# Side-chain substitutions in a minibinder against a peroxiredoxin

The target was a peroxiredoxin from Pseudomonadota: MTEKYLVNSQYGTDDLEKATIAMIIASSAAAMDGETAMFLTSESVRLATKGGTDGLGVEGYPAIGDLLDSYRDNGGQLWVCPVCAAARGISADDLTDGAEIAGAARTIGFVNDGAKLLS

The starting design was a minibinder of 87 residues: SEENLSQEEREALADEFLRELYADVGGLPPFKKVSEDEYEELKAAGVELLRQNPGKSREELKLTVKANVLFIVIKMVGARRRARAAQ

Predicted starting complex, target first:
């Protein structure tokens, strides 16, 4: 039986510590045998853009870009809220490889399929 | 400030910070899979982090060691998973 984890990520440059902690949780889950998806909303959508993690981090913590690289290397999915992206002028073409526009119905379906919310 | 630590003092401090990390998160699956040999590698990484950060306060060093060692464990567990999938 393969575990499924959903992580909500809401922060970006508006709160780098909370953004970093969400990335730590997500990368930890993705390192396990199972499926992990991250739903990015609000300022967090910018982290899924090309170059969007450049230079971002909190002193003493691993860099957000390094955490996201580890997440992707382990097959972690990046689902970007369409409303939040549109509000910020972010299109699918702006997204980093492996990230996709995906609305709340995708995340609800994942939870209905047994995903545990790590928040 | 811990700017003039000997190697022995760095080893003791790294061990202290790793024990605190394990008390905080030791029930989590990534940490349950860390062998004694792997623990010594983590301690060595902690020692190097202390060496690279002279002049930092004890609290700053604790954060640095704990957060970065946690990430090393995450990467180590992920690498083992990927190696299993390749066989």
């Amino acid at each position: 039986m393969t575990e499924k984890y959903l992580v909500n990520s809401q922060y970006g440059t508006d709160d780098l510590e909370k953004a970093t902690i969400a990335m730590i949780i997500a990368s930890s889950a993705a390192a396990m045998d199972g499926e992990t998806a991250m739903f990015l909303t609000s300022e967090s959508v910018r982290l899924a853009t090309k170059g969007g993690t450049d230079g971002l981090g909190v002193e003493g913590y691993p860099a957000i870009g390094d955490l996201l690289d580890s997440y992707r290397d382990n097959g972690g999915q990046l689902w970007v809220c369409p409303v939040c992206a549109a509000a910020r002028g972010i299109s699918a073409d702006d997204l980093t490889d492996g990230a996709e526009i995906a609305g709340a119905a995708r995340t609800i379906g994942f939870v209905n399929d047994g995903a545990k919310l790590l928040s | 400030s811990e700017e003039n630590l000997s190697q022995e003092e760095r080893e003791a401090l790294a061990d202290e910070f790793l024990r605190e990390l394990y008390a905080d998160v030791g029930g989590l699956p990534p940490f349950k899979k860390v062998s004694e040999d792997e623990y010594e590698e983590l301690k060595a990484a902690g020692v190097e982090l202390l060496r690279q950060n002279p002049g930092k306060s004890r609290e700053e060093l604790k954060l640095t060691v704990k957060a970065n060692v946690l990430f090393i464990v995450i990467k180590m567990v992920g690498a083992r998973r990927r190696a299993r999938a390749a066989q």

The site on the target comprised two helical stretches, I24 to A31 and D66 to N74, with the loop residues M32 and D33 following the first and the loop from E59 to P62 preceding the second. The binder faced it mainly with its third helix, assisted by its second helix and a loop.

All structures and effects on binding described here were computed, and none was measured. Each variant was made from the best design at that point, called the parent, and compared with it.

(1) Next to the parent, the R82E variant was predicted to bind the target far worse. R82, in the binder's third helix, had formed a hydrogen bond to target N74, and with glutamate there no reliable complex could be modelled. The loss of a hydrogen-bond donor probably mattered, as may the arrival of a negative charge near target D73.

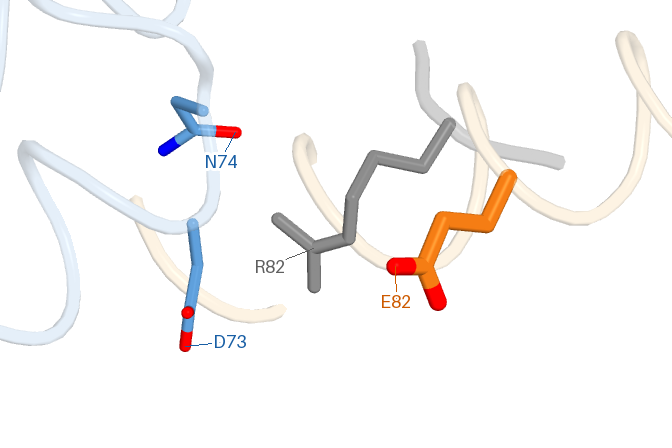
R82E beside target D73 and N74, with the old side chain in gray, the new one in orange and target residues in blue. Dashes in these pictures mark polar contacts in a single prediction; a bond that most other predictions lack is treated as absent in the text.

(2) Predicted engagement of the target by the G26S variant intensified. Neither glycine nor serine at this position in the binder's first helix kept a contact with the target. Elsewhere, binder F31 came to rest against target S28 and M32, while binder R81 lost its salt bridge to target D33. The benefit was presumably indirect, perhaps because a less flexible backbone helped to position F31. G26S was carried forward.

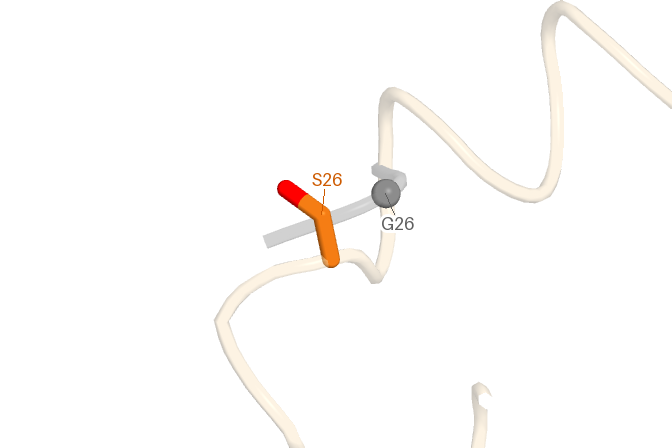
G26S, with no target residue near enough to be drawn.

(3) R81M gave a binder expected to hold the target more loosely than the parent did. From the third helix, R81 had hydrogen-bonded to the backbone of target A30, M32, G34 and N74 and had lain against M32. Methionine only grazed target A31 and D33, and binder F31 lost touch with target S28. A long nonpolar chain apparently could not stand in for one that donates hydrogen bonds.

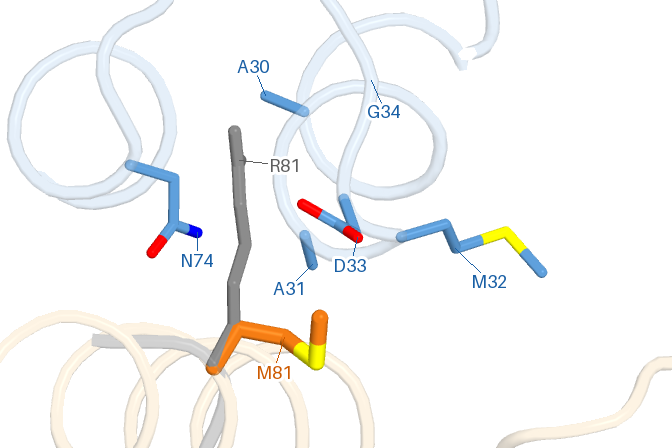
R81M with target A30 to G34 and N74.

(4) F31I likely disfavored complex formation, according to the prediction. The phenylalanine, in the binder's second helix, had packed against target S28 and M32, whereas isoleucine made no lasting contact. The shorter, branched side chain probably could not reach the surface that the ring had covered. The salt bridge from binder R81 to target D33 returned but did not make up the difference.

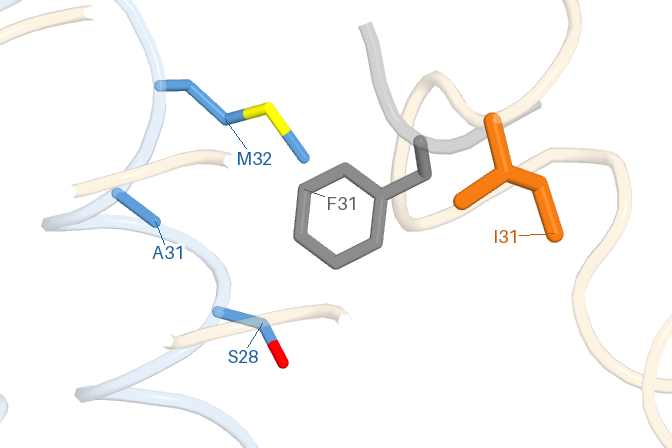
F31I with target S28, A31 and M32.

(5) With A67L on the binder, predicted binding went down relative to the parent. A67, in the third helix, had only brushed target G60, Y61 and P62. Leucine packed against Y61 and P62, and binder L28 met target M32, but binder F31 left target S28 and M32. The added bulk may have shifted the binder, gaining local contact at the expense of packing elsewhere.

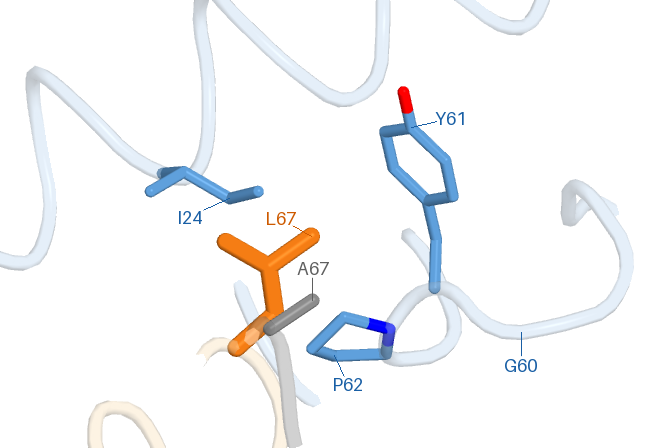
A67L with target I24, G60, Y61 and P62.

(6) A67I was computed against the parent, and the outcome was negative for binding. Isoleucine pressed on target I24, Y61 and P62, where alanine had made only light contact with the loop. Binder R81 regained its salt bridge to target D33 but lost its hydrogen bond to the M32 backbone, and binder F31 and L63 parted from target S28 and Y61, respectively. Again, a larger residue seemed to unsettle the rest of the interface.

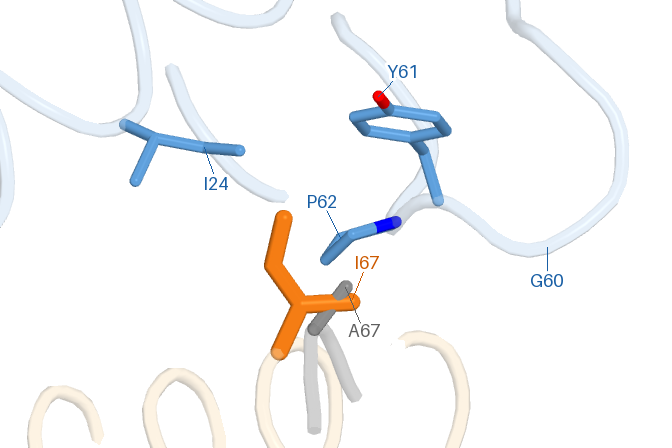
A67I with target I24, G60, Y61 and P62.

(7) Compared with the parent, the K56V variant was predicted to bind far worse. K56, in a binder loop, had formed a salt bridge with target E59, and the valine variant could not be placed on the target with confidence. This suggested that the charge pair was an important anchor, although valine may also have altered the loop's conformation.

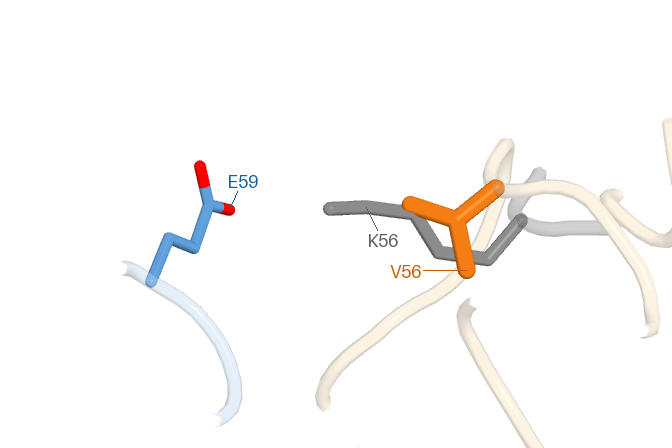
K56V with target E59.

(8) Modelled engagement of the target by the R84K variant waned. R84, near the end of the binder's third helix, had formed a salt bridge with target D33, while lysine found no steady partner. Binder R81 paired with D33 instead, and binder F31 lost contact with target S28. Charge alone was seemingly insufficient here, where arginine's longer reach and broad guanidinium group may have been needed.

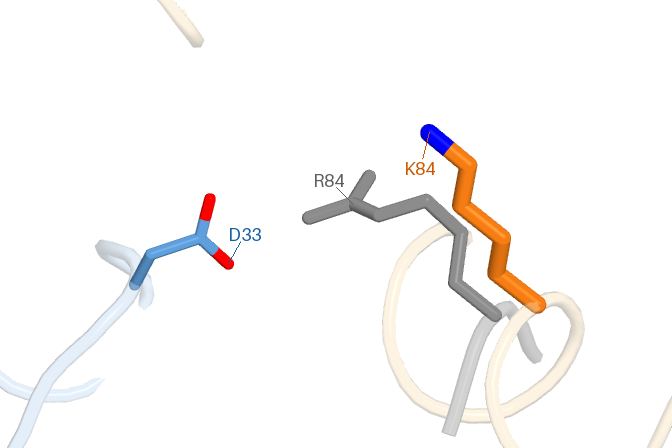
R84K with target D33.

(9) R81W yielded a far looser predicted binder than the parent. The arginine's hydrogen bonds to the backbone of target A30, M32, G34 and N74 gave way to a model with no dependable binding arrangement. A rigid, bulky indole probably could neither fit among these backbone groups nor satisfy them, which would account for a larger penalty than methionine incurred.

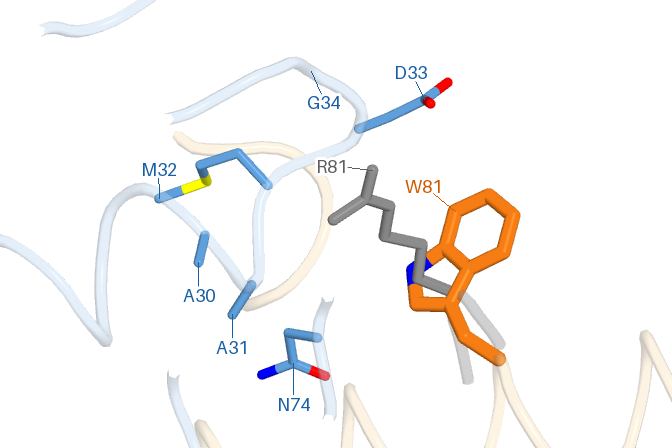
R81W with target A30 to G34 and N74.

(10) F71V was predicted to disfavor complex formation strongly. In the middle of the binder's third helix, F71 had lain across target P62, D66, L67 and S70. With valine, no convincing complex emerged. The ring had spanned the junction of a target loop and helix, a surface that the much smaller side chain presumably left uncovered.

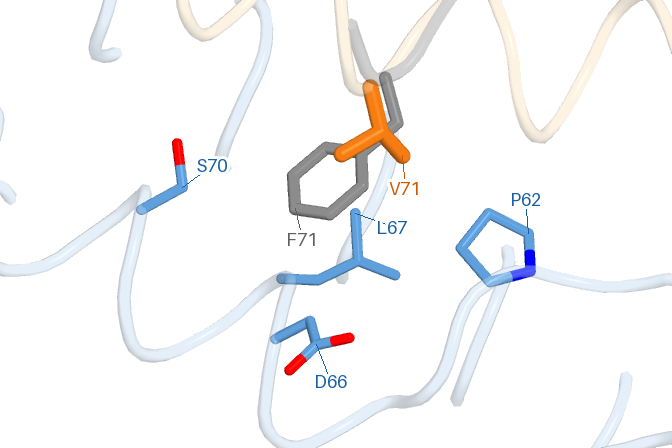
F71V with target P62, D66, L67 and S70.

(11) With R81K on the binder, predicted binding went up relative to the parent. Lysine kept the hydrogen bonds to the backbone of target A30, M32 and N74, while giving up the bond to G34 and the packing against M32. An ammonium group suits the carbonyl oxygens exposed where a helix ends, and methionine and tryptophan had offered nothing comparable. The contacts did not explain why lysine surpassed arginine. The parent became G26S+R81K.

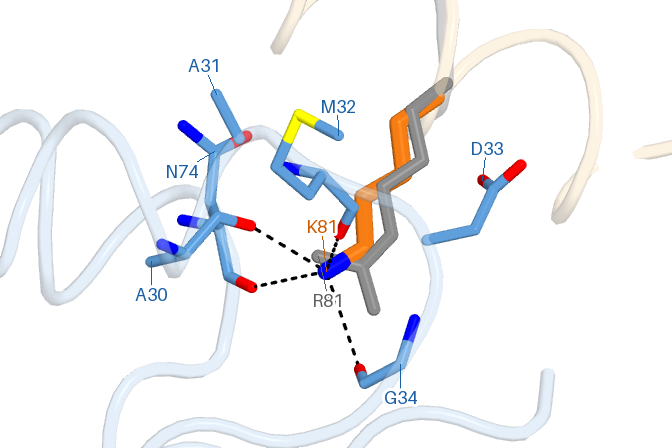
R81K with target A30 to G34 and N74.

(12) L28M was computed against the new parent, and the outcome was essentially flat for binding. In this binder loop, leucine and methionine both rested on target M32, so either nonpolar side chain appeared adequate. The substitution was not kept.

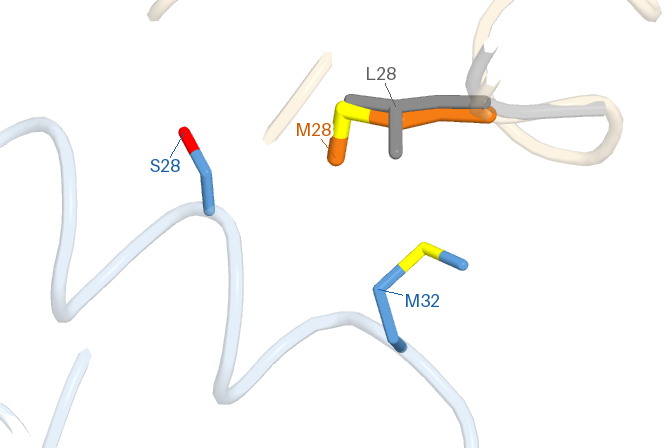
L28M with target S28 and M32.

(13) Next to the parent, the S35V variant was predicted to bind the target better. Neither residue at this position in the binder's second helix made a persistent contact with the target, so the contacts gave no explanation. An effect on the binder's own packing was one possibility. S35V was carried forward with the earlier two substitutions.

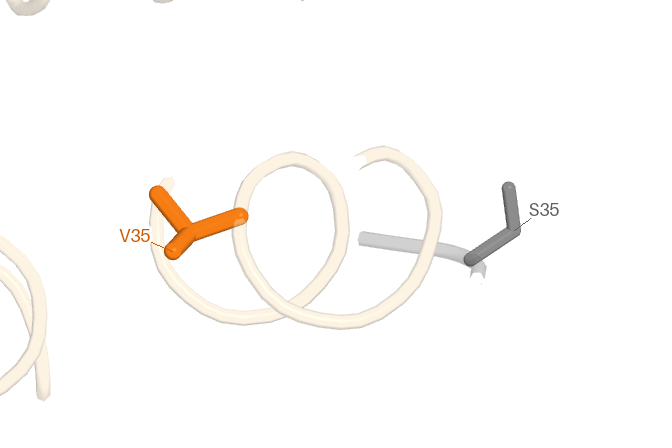
S35V, with the old binder laid onto the new pose and no target residue near enough to be drawn.

(14) Predicted engagement of the target by the I74Y variant fell sharply. I74, in the binder's third helix, had sat against target S27 and S28, and the tyrosine variant had no well-defined place on the target. Small residues such as serine allow helices to approach closely, and there was probably too little room for a long aromatic side chain with a polar tip.

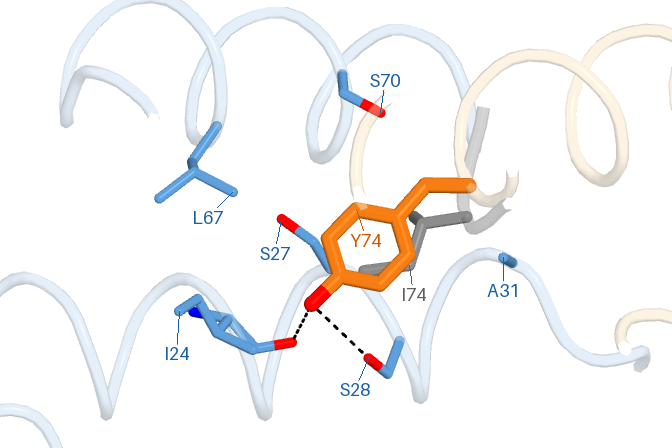
I74Y with target I24, S27, S28, A31, L67 and S70.

(15) K62R produced a binder expected to be about as tight as the parent. Although position 62 lay in the binder's third helix, neither lysine nor arginine engaged the target steadily, and the exchange preserved the charge. The parent retained K62.

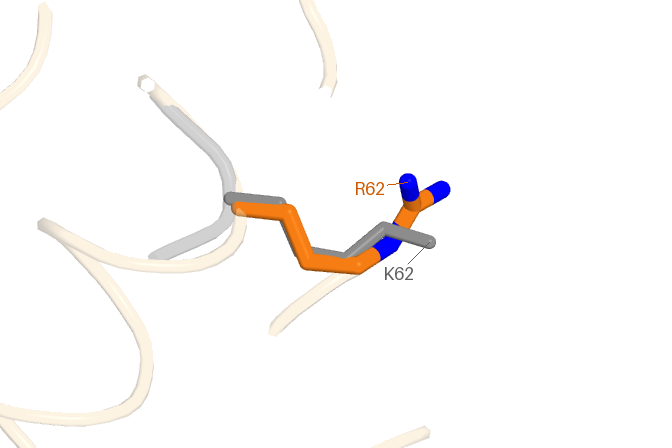
K62R, with no target residue near enough to be drawn.

(16) K75Q, as modelled, left complex formation largely unaffected. Lysine and glutamine at this third-helix position each made only glancing contact with target S70, suggesting that the positive charge contributed little. The parent was unchanged.

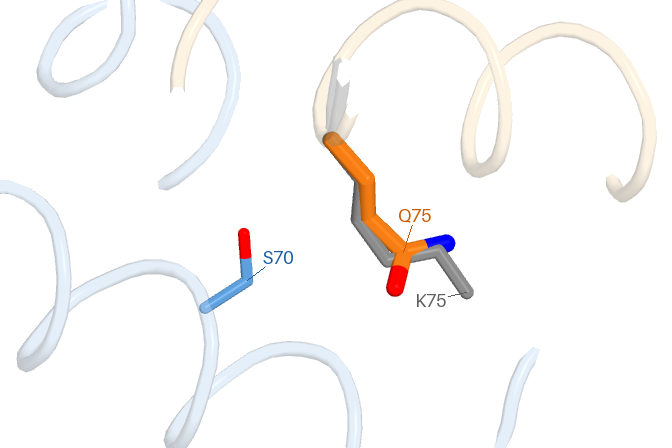
K75Q with target S70.

(17) With L63I on the binder, predicted binding stayed about level with the parent. Both isomers packed from the third helix against target Y61, a contact that seemed tolerant of the change in branching. Binder T64 also settled against target G60, without evident benefit, and the substitution was not carried forward.

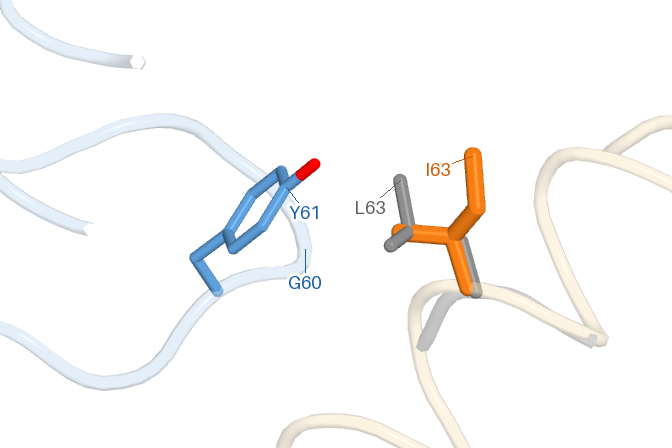
L63I with target G60 and Y61.

(18) For A67Q, the computed outcome against the parent was negative for binding. Glutamine lay against target Y61, replacing alanine's light touch on G60 to P62, and binder T64 gained contact with target G60. As with leucine and isoleucine, added contact accompanied a poorer result. Since polar and nonpolar replacements fared alike, size was the likeliest common cause.

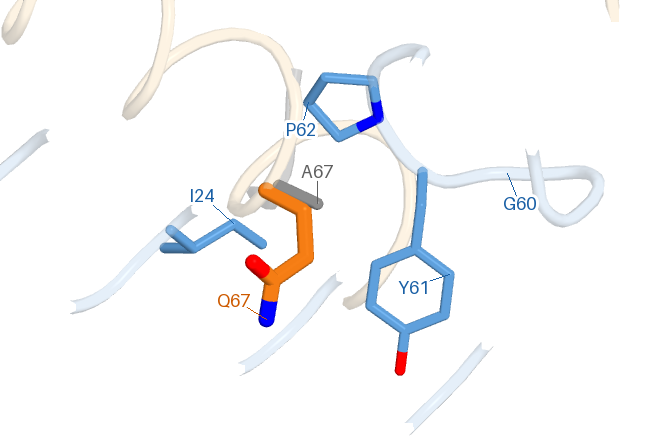
A67Q with target I24, G60, Y61 and P62.

(19) The Q52E variant was predicted to bind about as well as the parent. Neither glutamine nor glutamate at this position in the binder's second helix held any contact with the target, so the new charge probably had little to act on. It was not retained.

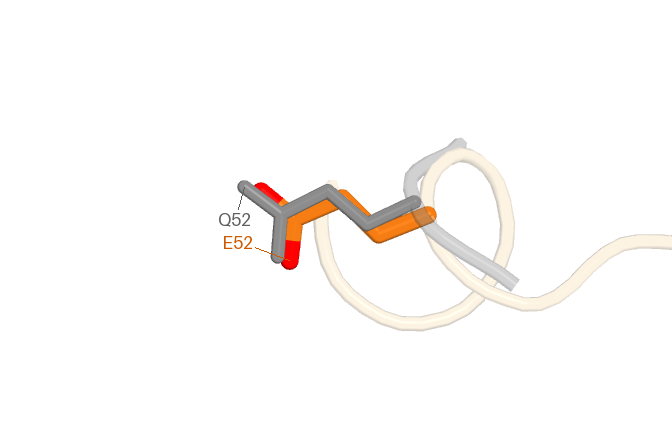
Q52E, with no target residue near enough to be drawn.

The best design overall was G26S+S35V+R81K, which had a confidently modelled interface and was predicted to bind far better than the starting design. Its sequence was: SEENLSQEEREALADEFLRELYADVSGLPPFKKVVEDEYEELKAAGVELLRQNPGKSREELKLTVKANVLFIVIKMVGARKRARAAQ

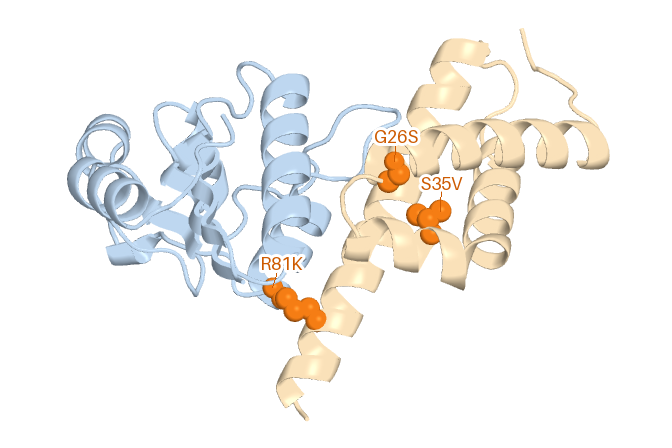
The whole final complex, with the target in pale blue, the binder in pale orange and the side chains that differ from the start as orange spheres.

The predictions favored a binder whose third helix presented a closely fitted nonpolar face. This meant an aromatic ring at binder position 71 over target P62, D66, L67 and S70, a compact aliphatic residue at 74 against target S27 and S28, and a residue as small as alanine at 67 opposite the target's G60 to P62 loop. Phenylalanine at binder position 31 extended the packing to target S28 and M32, while positions 28 and 63 each accepted a similar nonpolar residue. Binder P30, N68 and V77 also contacted the target but were not varied.

Around this face, the predictions favored particular positive side chains on the binder: lysine at 56 for target E59, arginine at 82 for target D73 and N74, arginine at 84 for target D33, and a flexible hydrogen-bond donor at 81, preferably lysine, for the backbone of target A30, M32 and N74. Serine at binder position 26 and valine at 35 were preferred even without steady target contact. The changes to avoid, by the same predictions, were removing or reversing those charges, shortening the side chain at 84, shrinking the phenylalanines at 31 and 71, and adding bulk at 67, 74 or 81.